Edits to a nanobody directed at an Oxymonadida SUI1 domain-containing protein

The target was a SUI1 domain-containing protein from Oxymonadida, or possibly one domain of it. Its sequence was: MSTNIPGITQVDPFKSEIEETAAGADGLIHLRVQNRVGKKKVTTITGFNDMVNFDAVLKRLQKDFNCGGSIVDDKEFGRVLRVNGDFRDQLKKFLVDNGMVHENQIKIHVG

The site spanned helices and loops. The starting binder was a 113-residue nanobody: QVQLVESGGGLVQPGRSLRLSCAASGYIKSDYQMAWYRQAPGKQRELVASIVPDLMIQYADSVKGRFTISRDNGKNTVYLQMNSLKPEDTAVYYCNVYGSSYWGQGTQVTVSS

Computed backbone of the complex, before any changes:
């Protein structure tokens, strides 16, 4: 009985011809961390276009990262996803691994 | 390289419906982006719809409200339900998946009165 997972190695992220992404008008997704009271951290995601299901993304992030979070409307940045904790690197991986965002569209801000 | 096979095209009258299927030759992770494109004679290949399951769905303006992209949960198949077909929808329809440069033969959709 074979234990191998078939077929997965036939796709190469660097060869993708799908150009459509979640990035909005400026073409960038911004990942920022803010310090909060008690040494707590919050990671924010800005720059998504309106084709993204914000509630579904938040639910998946809360499950995958085992964290809390929220969606807020900001006068400057529009609809903002927030997750409790510093998840900048994990968020980059989450968005890139399925082709939702190209790696060169992500800007990680260092505090 | 993953091979993709499109099916379900045909000749239909305006206002009718078709459902296209795209099957992959191997395993594709369930949340990978998949998309439908179309190409009419003498025109460039253009996006029709794309999906990252549950997280993002995008449609070309010309098909919004008429076409629906979907993907079987955890399966290698993506669908395009095409309602209220118009002559300008006539094209060869192709699917693709994140991480692939493969283009199959496509499936012809012809909408003619």
């Amino acid at each position: 009985m074979s234990t191998n997972i078939p077929g997965i190695t036939q796709v190469d992220p660097f060869k993708s011809e799908i150009e459509e992404t979640a990035a909005g008008a400026d073409g960038l997704i911004h990942l920022r961390v803010q310090n909060r009271v008690g040494k707590k951290k919050v990671t924010t995601i800005t720059g998504f276009n309106d084709m993204v299901n914000f509630d579904a993304v938040l639910k998946r992030l809360q499950k995958d990262f085992n964290c809390g979070g929220s969606i807020v409307d900001d006068k400057e940045f529009g609809r903002v996803l927030r997750v409790n904790g510093d998840f900048r690197d994990q968020l980059k991986k989450f968005l890139v691994d399925n082709g939702m965002v190209h790696e060169n569209q992500i800007k990680i801000h260092v505090g | 390289q993953v091979q993709l096979v499109e099916s379900g095209g045909g000749l239909v009258q305006p206002g009718r419906s078709l459902r296209l299927s795209c099957a992959a030759s191997g395993y594709i992770k369930s949340d990978y982006q998949m998309a439908w494109y179309r190409q009419a004679p003498g025109k460039q290949r253009e996006l029709v719809a794309s999906i990252v399951p549950d997280l993002m769905i995008q449609y070309a303006d010309s098909v919004k409200g008429r076409f629906t992209i979907s993907r079987d949960n955890g399966k290698n198949t993506v669908y395009l339900q095409m309602n209220s077909l118009k002559p300008e929808d006539t094209a060869v329809y192709y699917c693709n998946v994140y991480g692939s440069s493969y283009w199959g033969q496509g499936t012809q959709v012809t909408v003619s009165s």

On the target, the site included a hydrophobic patch around Met51, Val52, Ala56, Val57 and Met100, the stretch from Val96 to His102, and two oppositely charged side chains, Glu20 and Arg60.

Residues are numbered sequentially along each chain, not by an antibody scheme, and belong to the binder unless marked as the target's. All structures and effects on binding were predicted computationally, and none was measured. Each variant was made from and compared with the working design, meaning the best one up to that point.

Val97Leu/Gly99Leu, in CDR3, gave much lower predicted affinity than the start. Val97 had only grazed target Ser16 and Ile18, while the backbone of Gly99 had hydrogen-bonded to target Asp12 and Ser16. The variant could not be placed reliably on the target, so neither leucine could be singled out as the cause.

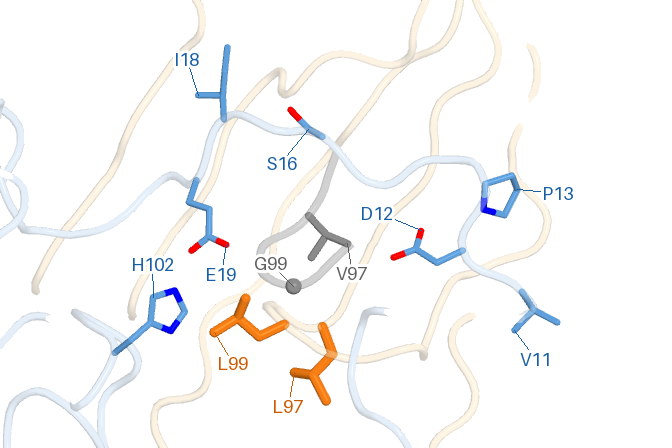
Val97Leu/Gly99Leu near target Asp12, Ser16 and Ile18, with old side chains gray, new ones orange and target residues blue. Each close-up shows one of several predicted models, with close polar atoms joined by dashes; a bond that most other predictions lack is treated as absent in the text.

Tyr32Phe/Tyr98Met was predicted to diminish binding greatly. Tyr32 in CDR1 had rested against target Val11 and Asn98. Tyr98 in CDR3 had contacted target Pro13, Ser16, Asn98 and Gly99 and hydrogen-bonded to the backbone of target Val96. Both edits removed a hydroxyl, but no dependable structure emerged to show whether that mattered.

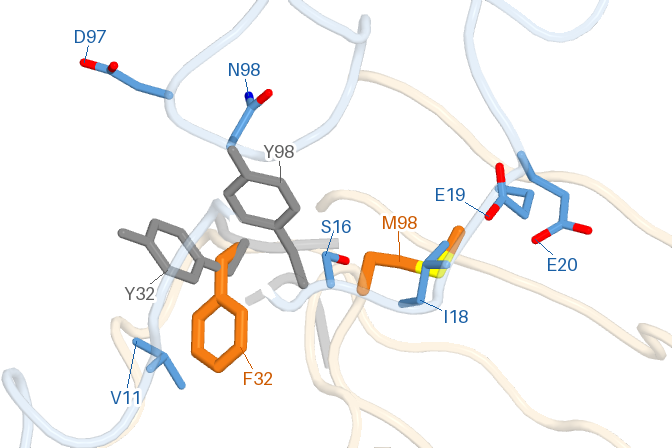
Tyr32Phe/Tyr98Met laid onto the earlier pose, near target Val11, Ser16 and Asn98.

With Val52Thr/Met56Leu/Ser100Thr/Ser101Asp, predicted affinity was far lower. In CDR2, Val52 and Met56 had met the hydrophobic patch, while Ser100 and Ser101 in CDR3 had lain by target Lys15. A polar threonine may have been a poor partner for target Met100, although the combined edits and an uncertain pose left this open.

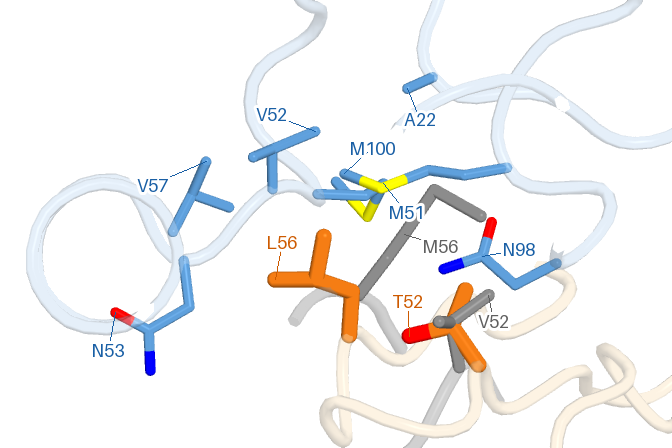
Val52Thr/Met56Leu laid onto the earlier pose, near target Met51, Val52 and Met100.

Tyr32Gly/Pro53Glu was predicted to boost binding and became the working design. Pro53 in CDR2 had scarcely reached target Arg60, whereas glutamate formed a salt bridge with it. Lys29 also gained contact with target Asp97, and Asp54 a backbone hydrogen bond to target Asn53. These gains plausibly outweighed the loss of the Tyr32 packing and of the bond between Gly99 and target Asp12.

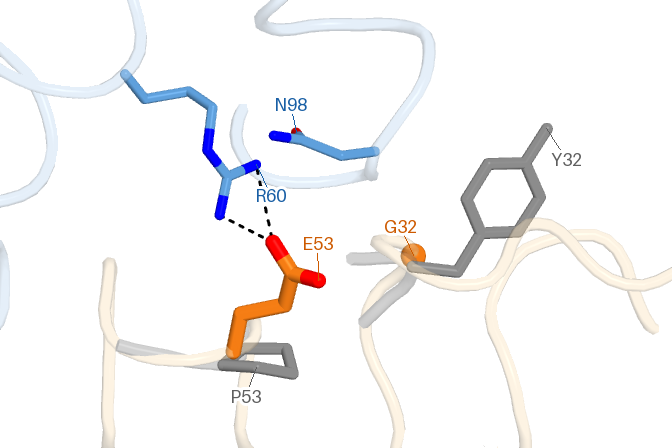
Tyr32Gly/Pro53Glu beside target Arg60 and Asn98, with the old binder laid onto the new pose.

Gln58Ile/Tyr98Phe lowered predicted affinity. Isoleucine in CDR2 touched target Glu20 and Met51, as glutamine had. Phenylalanine lost the tyrosine's hydrogen bond to target Val96 and exchanged target Ser16 and Asn98 for Ile18 and His102, suggesting that the hydroxyl helped seat the ring in this pose.

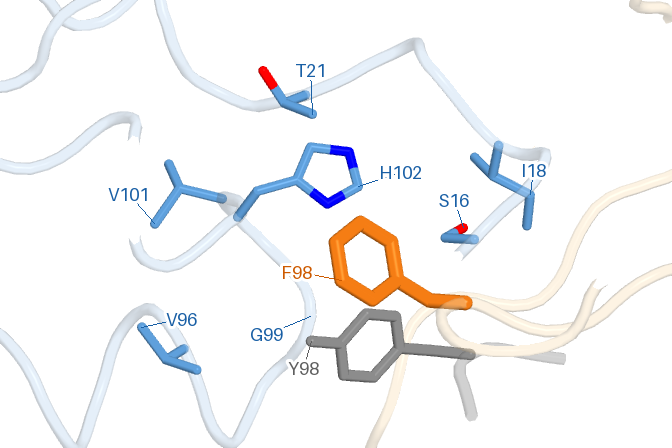
Tyr98Phe among target Ser16, Ile18, Val96 and His102.

For Tyr98Phe/Gly99Trp, predicted affinity was much lower. The hydrogen bonds from these positions to target Val96 and Ser16 disappeared, leaving Phe98 against target Asn98 and Trp99 against target Gly99. The binder shifted, pulling Gln33 and Ala35 off target Ile18 and Met56 off target Met100, with apparently little in return.

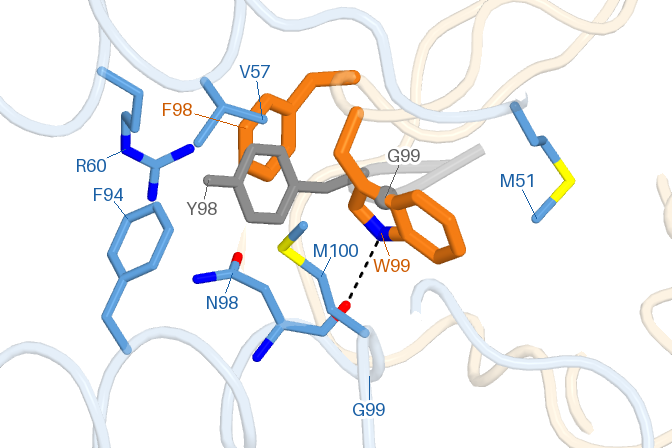
Tyr98Phe/Gly99Trp near target Asn98, Gly99 and Met100, with the old binder laid onto the new pose.

Gln33Arg/Gly99Trp gave higher predicted affinity and was carried forward. In a shifted pose, Arg33 in CDR1 formed a salt bridge with target Glu20, whose backbone the glutamine had hydrogen-bonded, and kept the backbone pairing with target Asn98. Trp99 hydrogen-bonded to target Asp12 and Glu20 and spread its ring across target Glu20, Thr21, Gly99, Val101 and His102. Tyr98 switched its hydrogen bond from target Val96 to Asp97. Since the same tryptophan had fared badly alongside Tyr98Phe, its value seemed to depend on its neighbours and the pose.

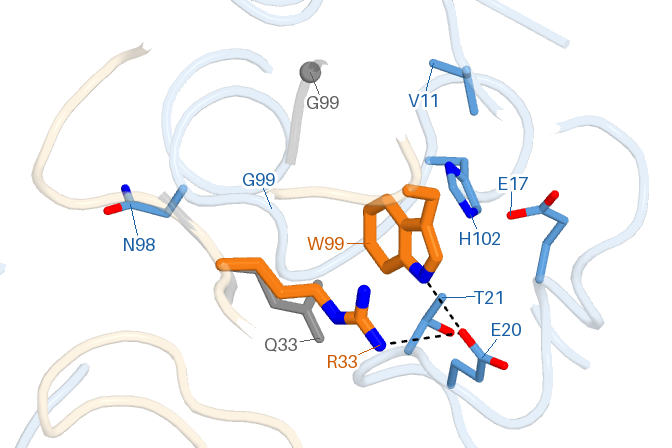
Gln33Arg/Gly99Trp near target Glu20, Thr21 and His102, with the old binder laid onto the new pose.

Tyr27Trp/Leu55Val/Ile57Leu/Ser101His was predicted to diminish binding sharply, and no reliable pose was found. Leu55 in CDR2 had nestled among target Ala56, Val57, Arg60, Phe94 and Met100, a surface that the shorter, beta-branched valine might cover poorly. The other edits could also have contributed, since Tyr27 had touched target Gly7, Ile57 had grazed target Met51, and Ser101 had met target Gln10 and Asp12.

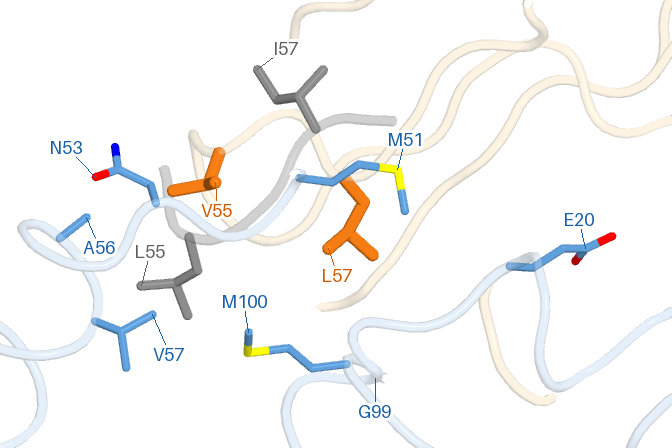
Leu55Val/Ile57Leu laid onto the earlier pose, near target Met51, Ala56, Val57 and Met100.

Tyr27Asp/Ser101Asp left predicted affinity essentially unchanged and was not kept. Neither aspartate held a steady contact in place of those with target Gly7, Gln10 and Asp12. The pose moved, and Trp99 lost its hydrogen bond to target Glu20. Contacts with the target's N-terminal segment therefore appeared dispensable.

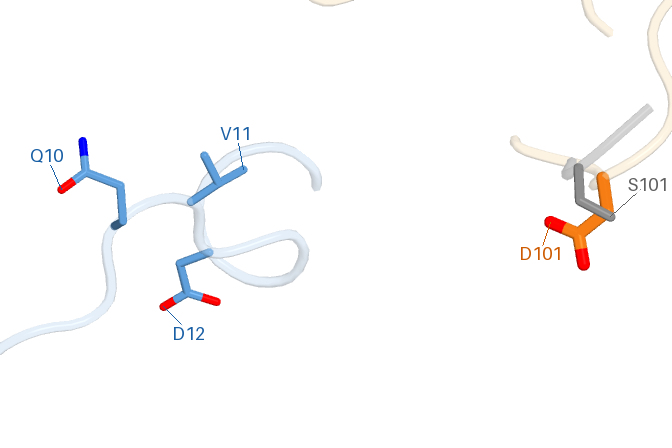
Ser101Asp beside target Gln10, Val11 and Asp12.

Gly32Ser/Met56Leu/Gln58Ile/Tyr98Phe was predicted to boost binding, and all four edits entered the working design. Leu56 exchanged target Thr21 for Met100, while Ile58 gave up a hydrogen bond to target Glu19 and picked up Thr21. Phe98 stayed on target Asp97, Asn98 and Gly99 without the tyrosine's hydrogen bond, and Ser32 remained marginal. Asp31 replaced Asp54 as a salt-bridge partner of target Arg60. A better hydrophobic fit may have helped, but no edit was isolated. Gln58Ile/Tyr98Phe had been unfavorable earlier, again pointing to context.

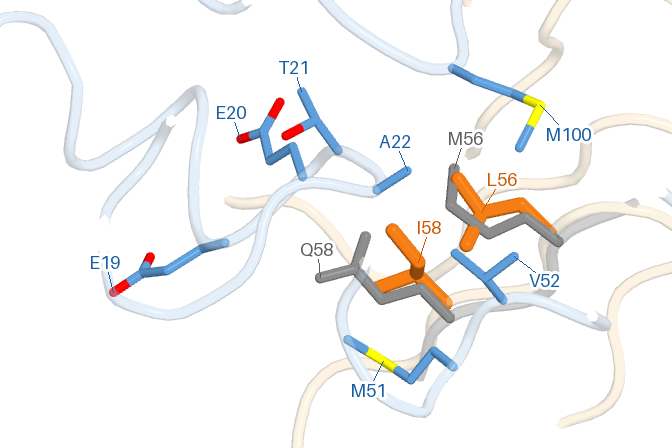
Met56Leu/Gln58Ile against target Thr21, Ala22, Met51 and Met100.

After Lys29Arg/Phe98Met, predicted affinity was about the same, and the working design stood. Lys29 in CDR1 had only brushed target Asp97, and arginine lay near the like charge of target Arg60. Methionine lost target Asp97 but still covered target Asn98 and Gly99, so an aromatic ring seemed unnecessary here.

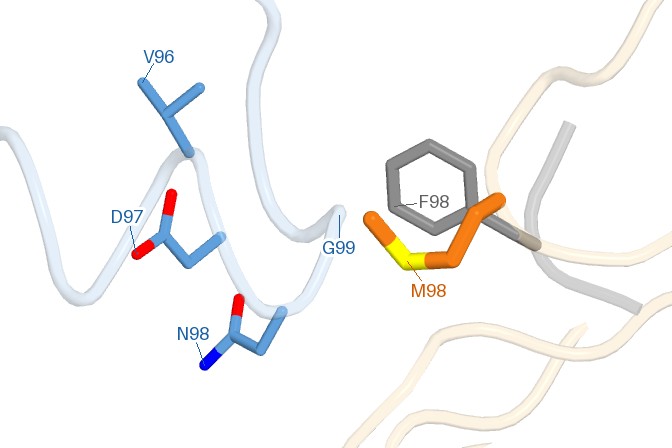
Phe98Met beside target Asp97, Asn98 and Gly99.

Arg33Ser/Val52Tyr made predicted affinity far lower and yielded no trustworthy complex. Serine could not reproduce the arginine's salt bridge to target Glu20, and tyrosine added bulk where valine had fitted against target Asn98 and Met100. Either change might have been responsible.

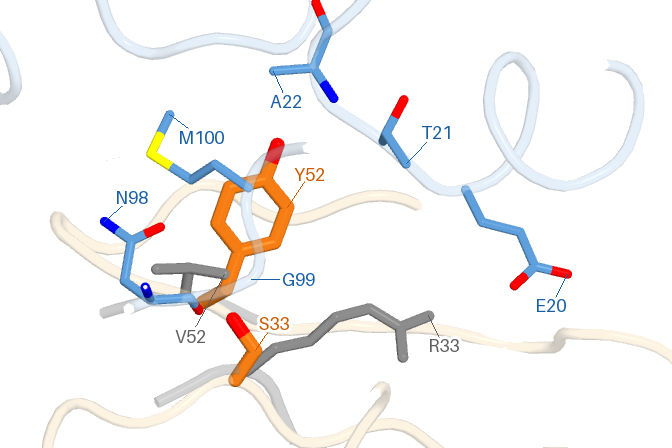
Arg33Ser/Val52Tyr laid onto the earlier pose, near target Glu20, Asn98 and Met100.

Asp31His/Leu56Phe was predicted to diminish binding. Histidine in CDR1 still touched target Arg60 but lacked the aspartate's salt bridge. Phenylalanine kept the leucine's partners and added target Thr21, while the pose shifted and Ile58 lost target Thr21 and Met51. A new salt bridge from Lys29 to target Asp97 apparently did not compensate.

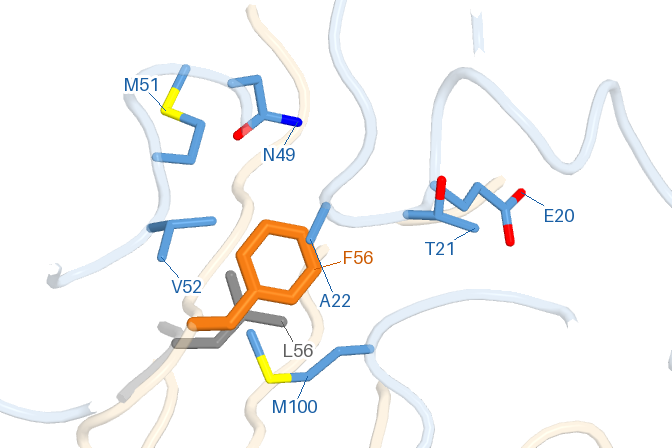
Leu56Phe among target Thr21, Ala22, Met51 and Met100.

Leu55Phe/Leu56Asp/Ile58Val/Trp99Ser had far lower predicted affinity, and its placement on the target was uncertain. The three CDR2 residues had covered the hydrophobic patch, and Trp99 had lain over target Glu20, Thr21, Gly99 and His102. Putting a charge against that patch and removing the large ring were both plausibly costly, but the four effects could not be separated.

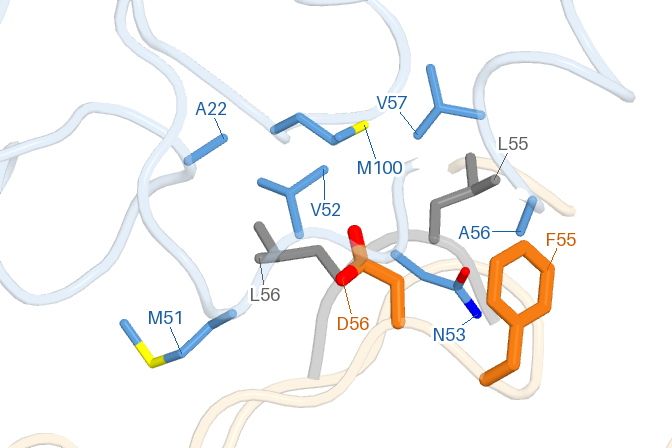
Leu55Phe/Leu56Asp laid onto the earlier pose, near target Met51, Val52, Val57 and Met100.

With Arg33Lys/Ser50Thr, predicted affinity was much lower. Although still positive, lysine lost the salt bridge to target Glu20 and the backbone pairing with target Asn98, bonding instead to the backbone of target Gly99. Thr50 in CDR2 lost the serine's faint contact with target Glu20. As the binder moved, Tyr37 lost its hydrogen bond to that glutamate and Trp99 slid off it. Charge alone seemed insufficient at position 33, though the threonine may have contributed.

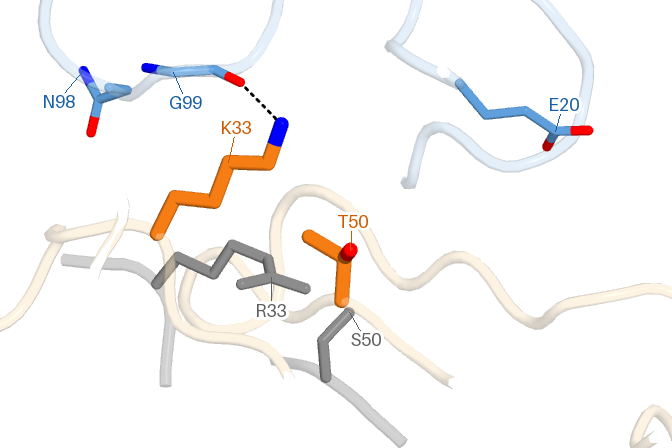
Arg33Lys/Ser50Thr near target Glu20, Asn98 and Gly99.

Val52Tyr/Trp99Asn was predicted to diminish binding severely. Tyrosine kept the valine's contacts and added a hydrogen bond to target Asn98, but the small, polar asparagine left the surface that tryptophan had covered. In the altered pose, the salt bridges from Asp31 to target Arg60 and from Arg33 to target Glu20 broke, suggesting that the large ring had helped hold the binder in register.

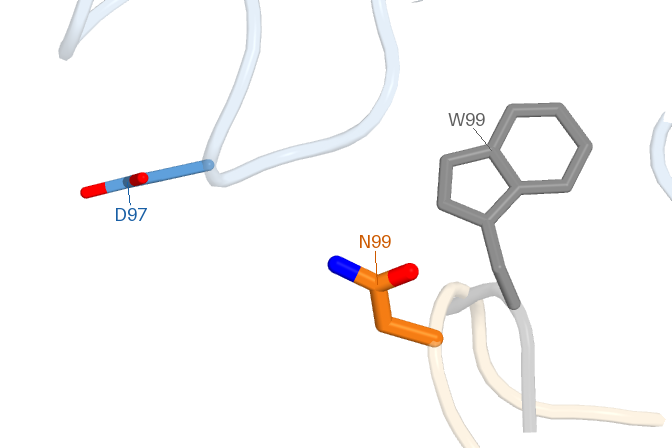
Trp99Asn near target Asp97, with the old binder laid onto the new pose.

Leu56Phe/Ile57Leu gave lower predicted affinity. Phenylalanine again added target Thr21, and position 57 still only skimmed target Met51. The contacts did not explain the decline, although both variants carrying Phe56 fared worse.

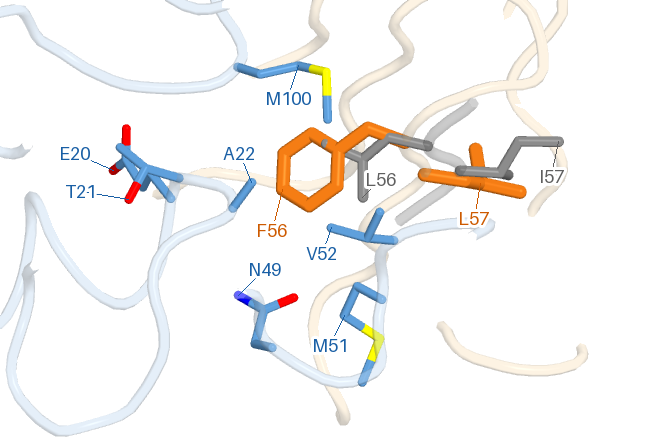
Leu56Phe/Ile57Leu near target Thr21, Ala22, Met51 and Met100.

The best design overall carried Tyr32Ser/Gln33Arg/Pro53Glu/Met56Leu/Gln58Ile/Tyr98Phe/Gly99Trp relative to the start, with far higher predicted affinity and a confidently modelled interface. Its sequence was: QVQLVESGGGLVQPGRSLRLSCAASGYIKSDSRMAWYRQAPGKQRELVASIVEDLLIIYADSVKGRFTISRDNGKNTVYLQMNSLKPEDTAVYYCNVFWSSYWGQGTQVTVSS

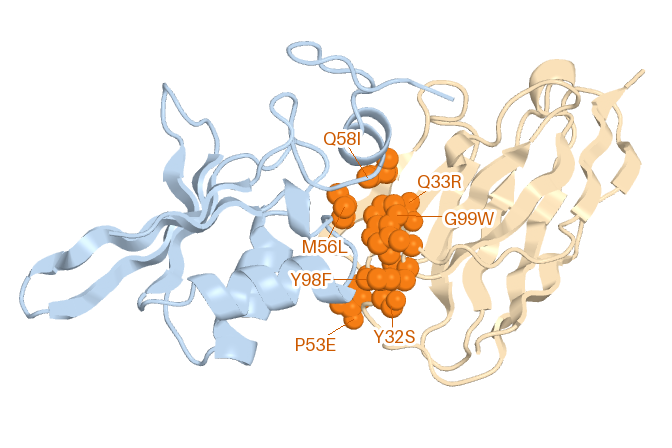
The final complex, with the target pale blue, the binder pale orange and side chains that differ from the start as orange spheres.

The predictions favored a binder that matched both charges of the site while covering its hydrophobic patch. Acidic side chains at positions 31 and 53 paired with target Arg60, and arginine at 33 paired with target Glu20, supported by framework Tyr37 and Leu47. Aliphatic Val52, Leu55, Leu56 and Ile58 covered the patch, while the backbone at 54 and 55 bonded to target Asn53. In CDR3, tryptophan was favored at 99 when accompanied by Arg33, and position 98 accepted phenylalanine or methionine in the final setting. Although these changes were only tried in combination with others, the predictions argued against replacing Arg33, even with lysine, removing the acid at 31, placing polar or aromatic side chains on the patch, or exchanging Trp99 for a small polar residue.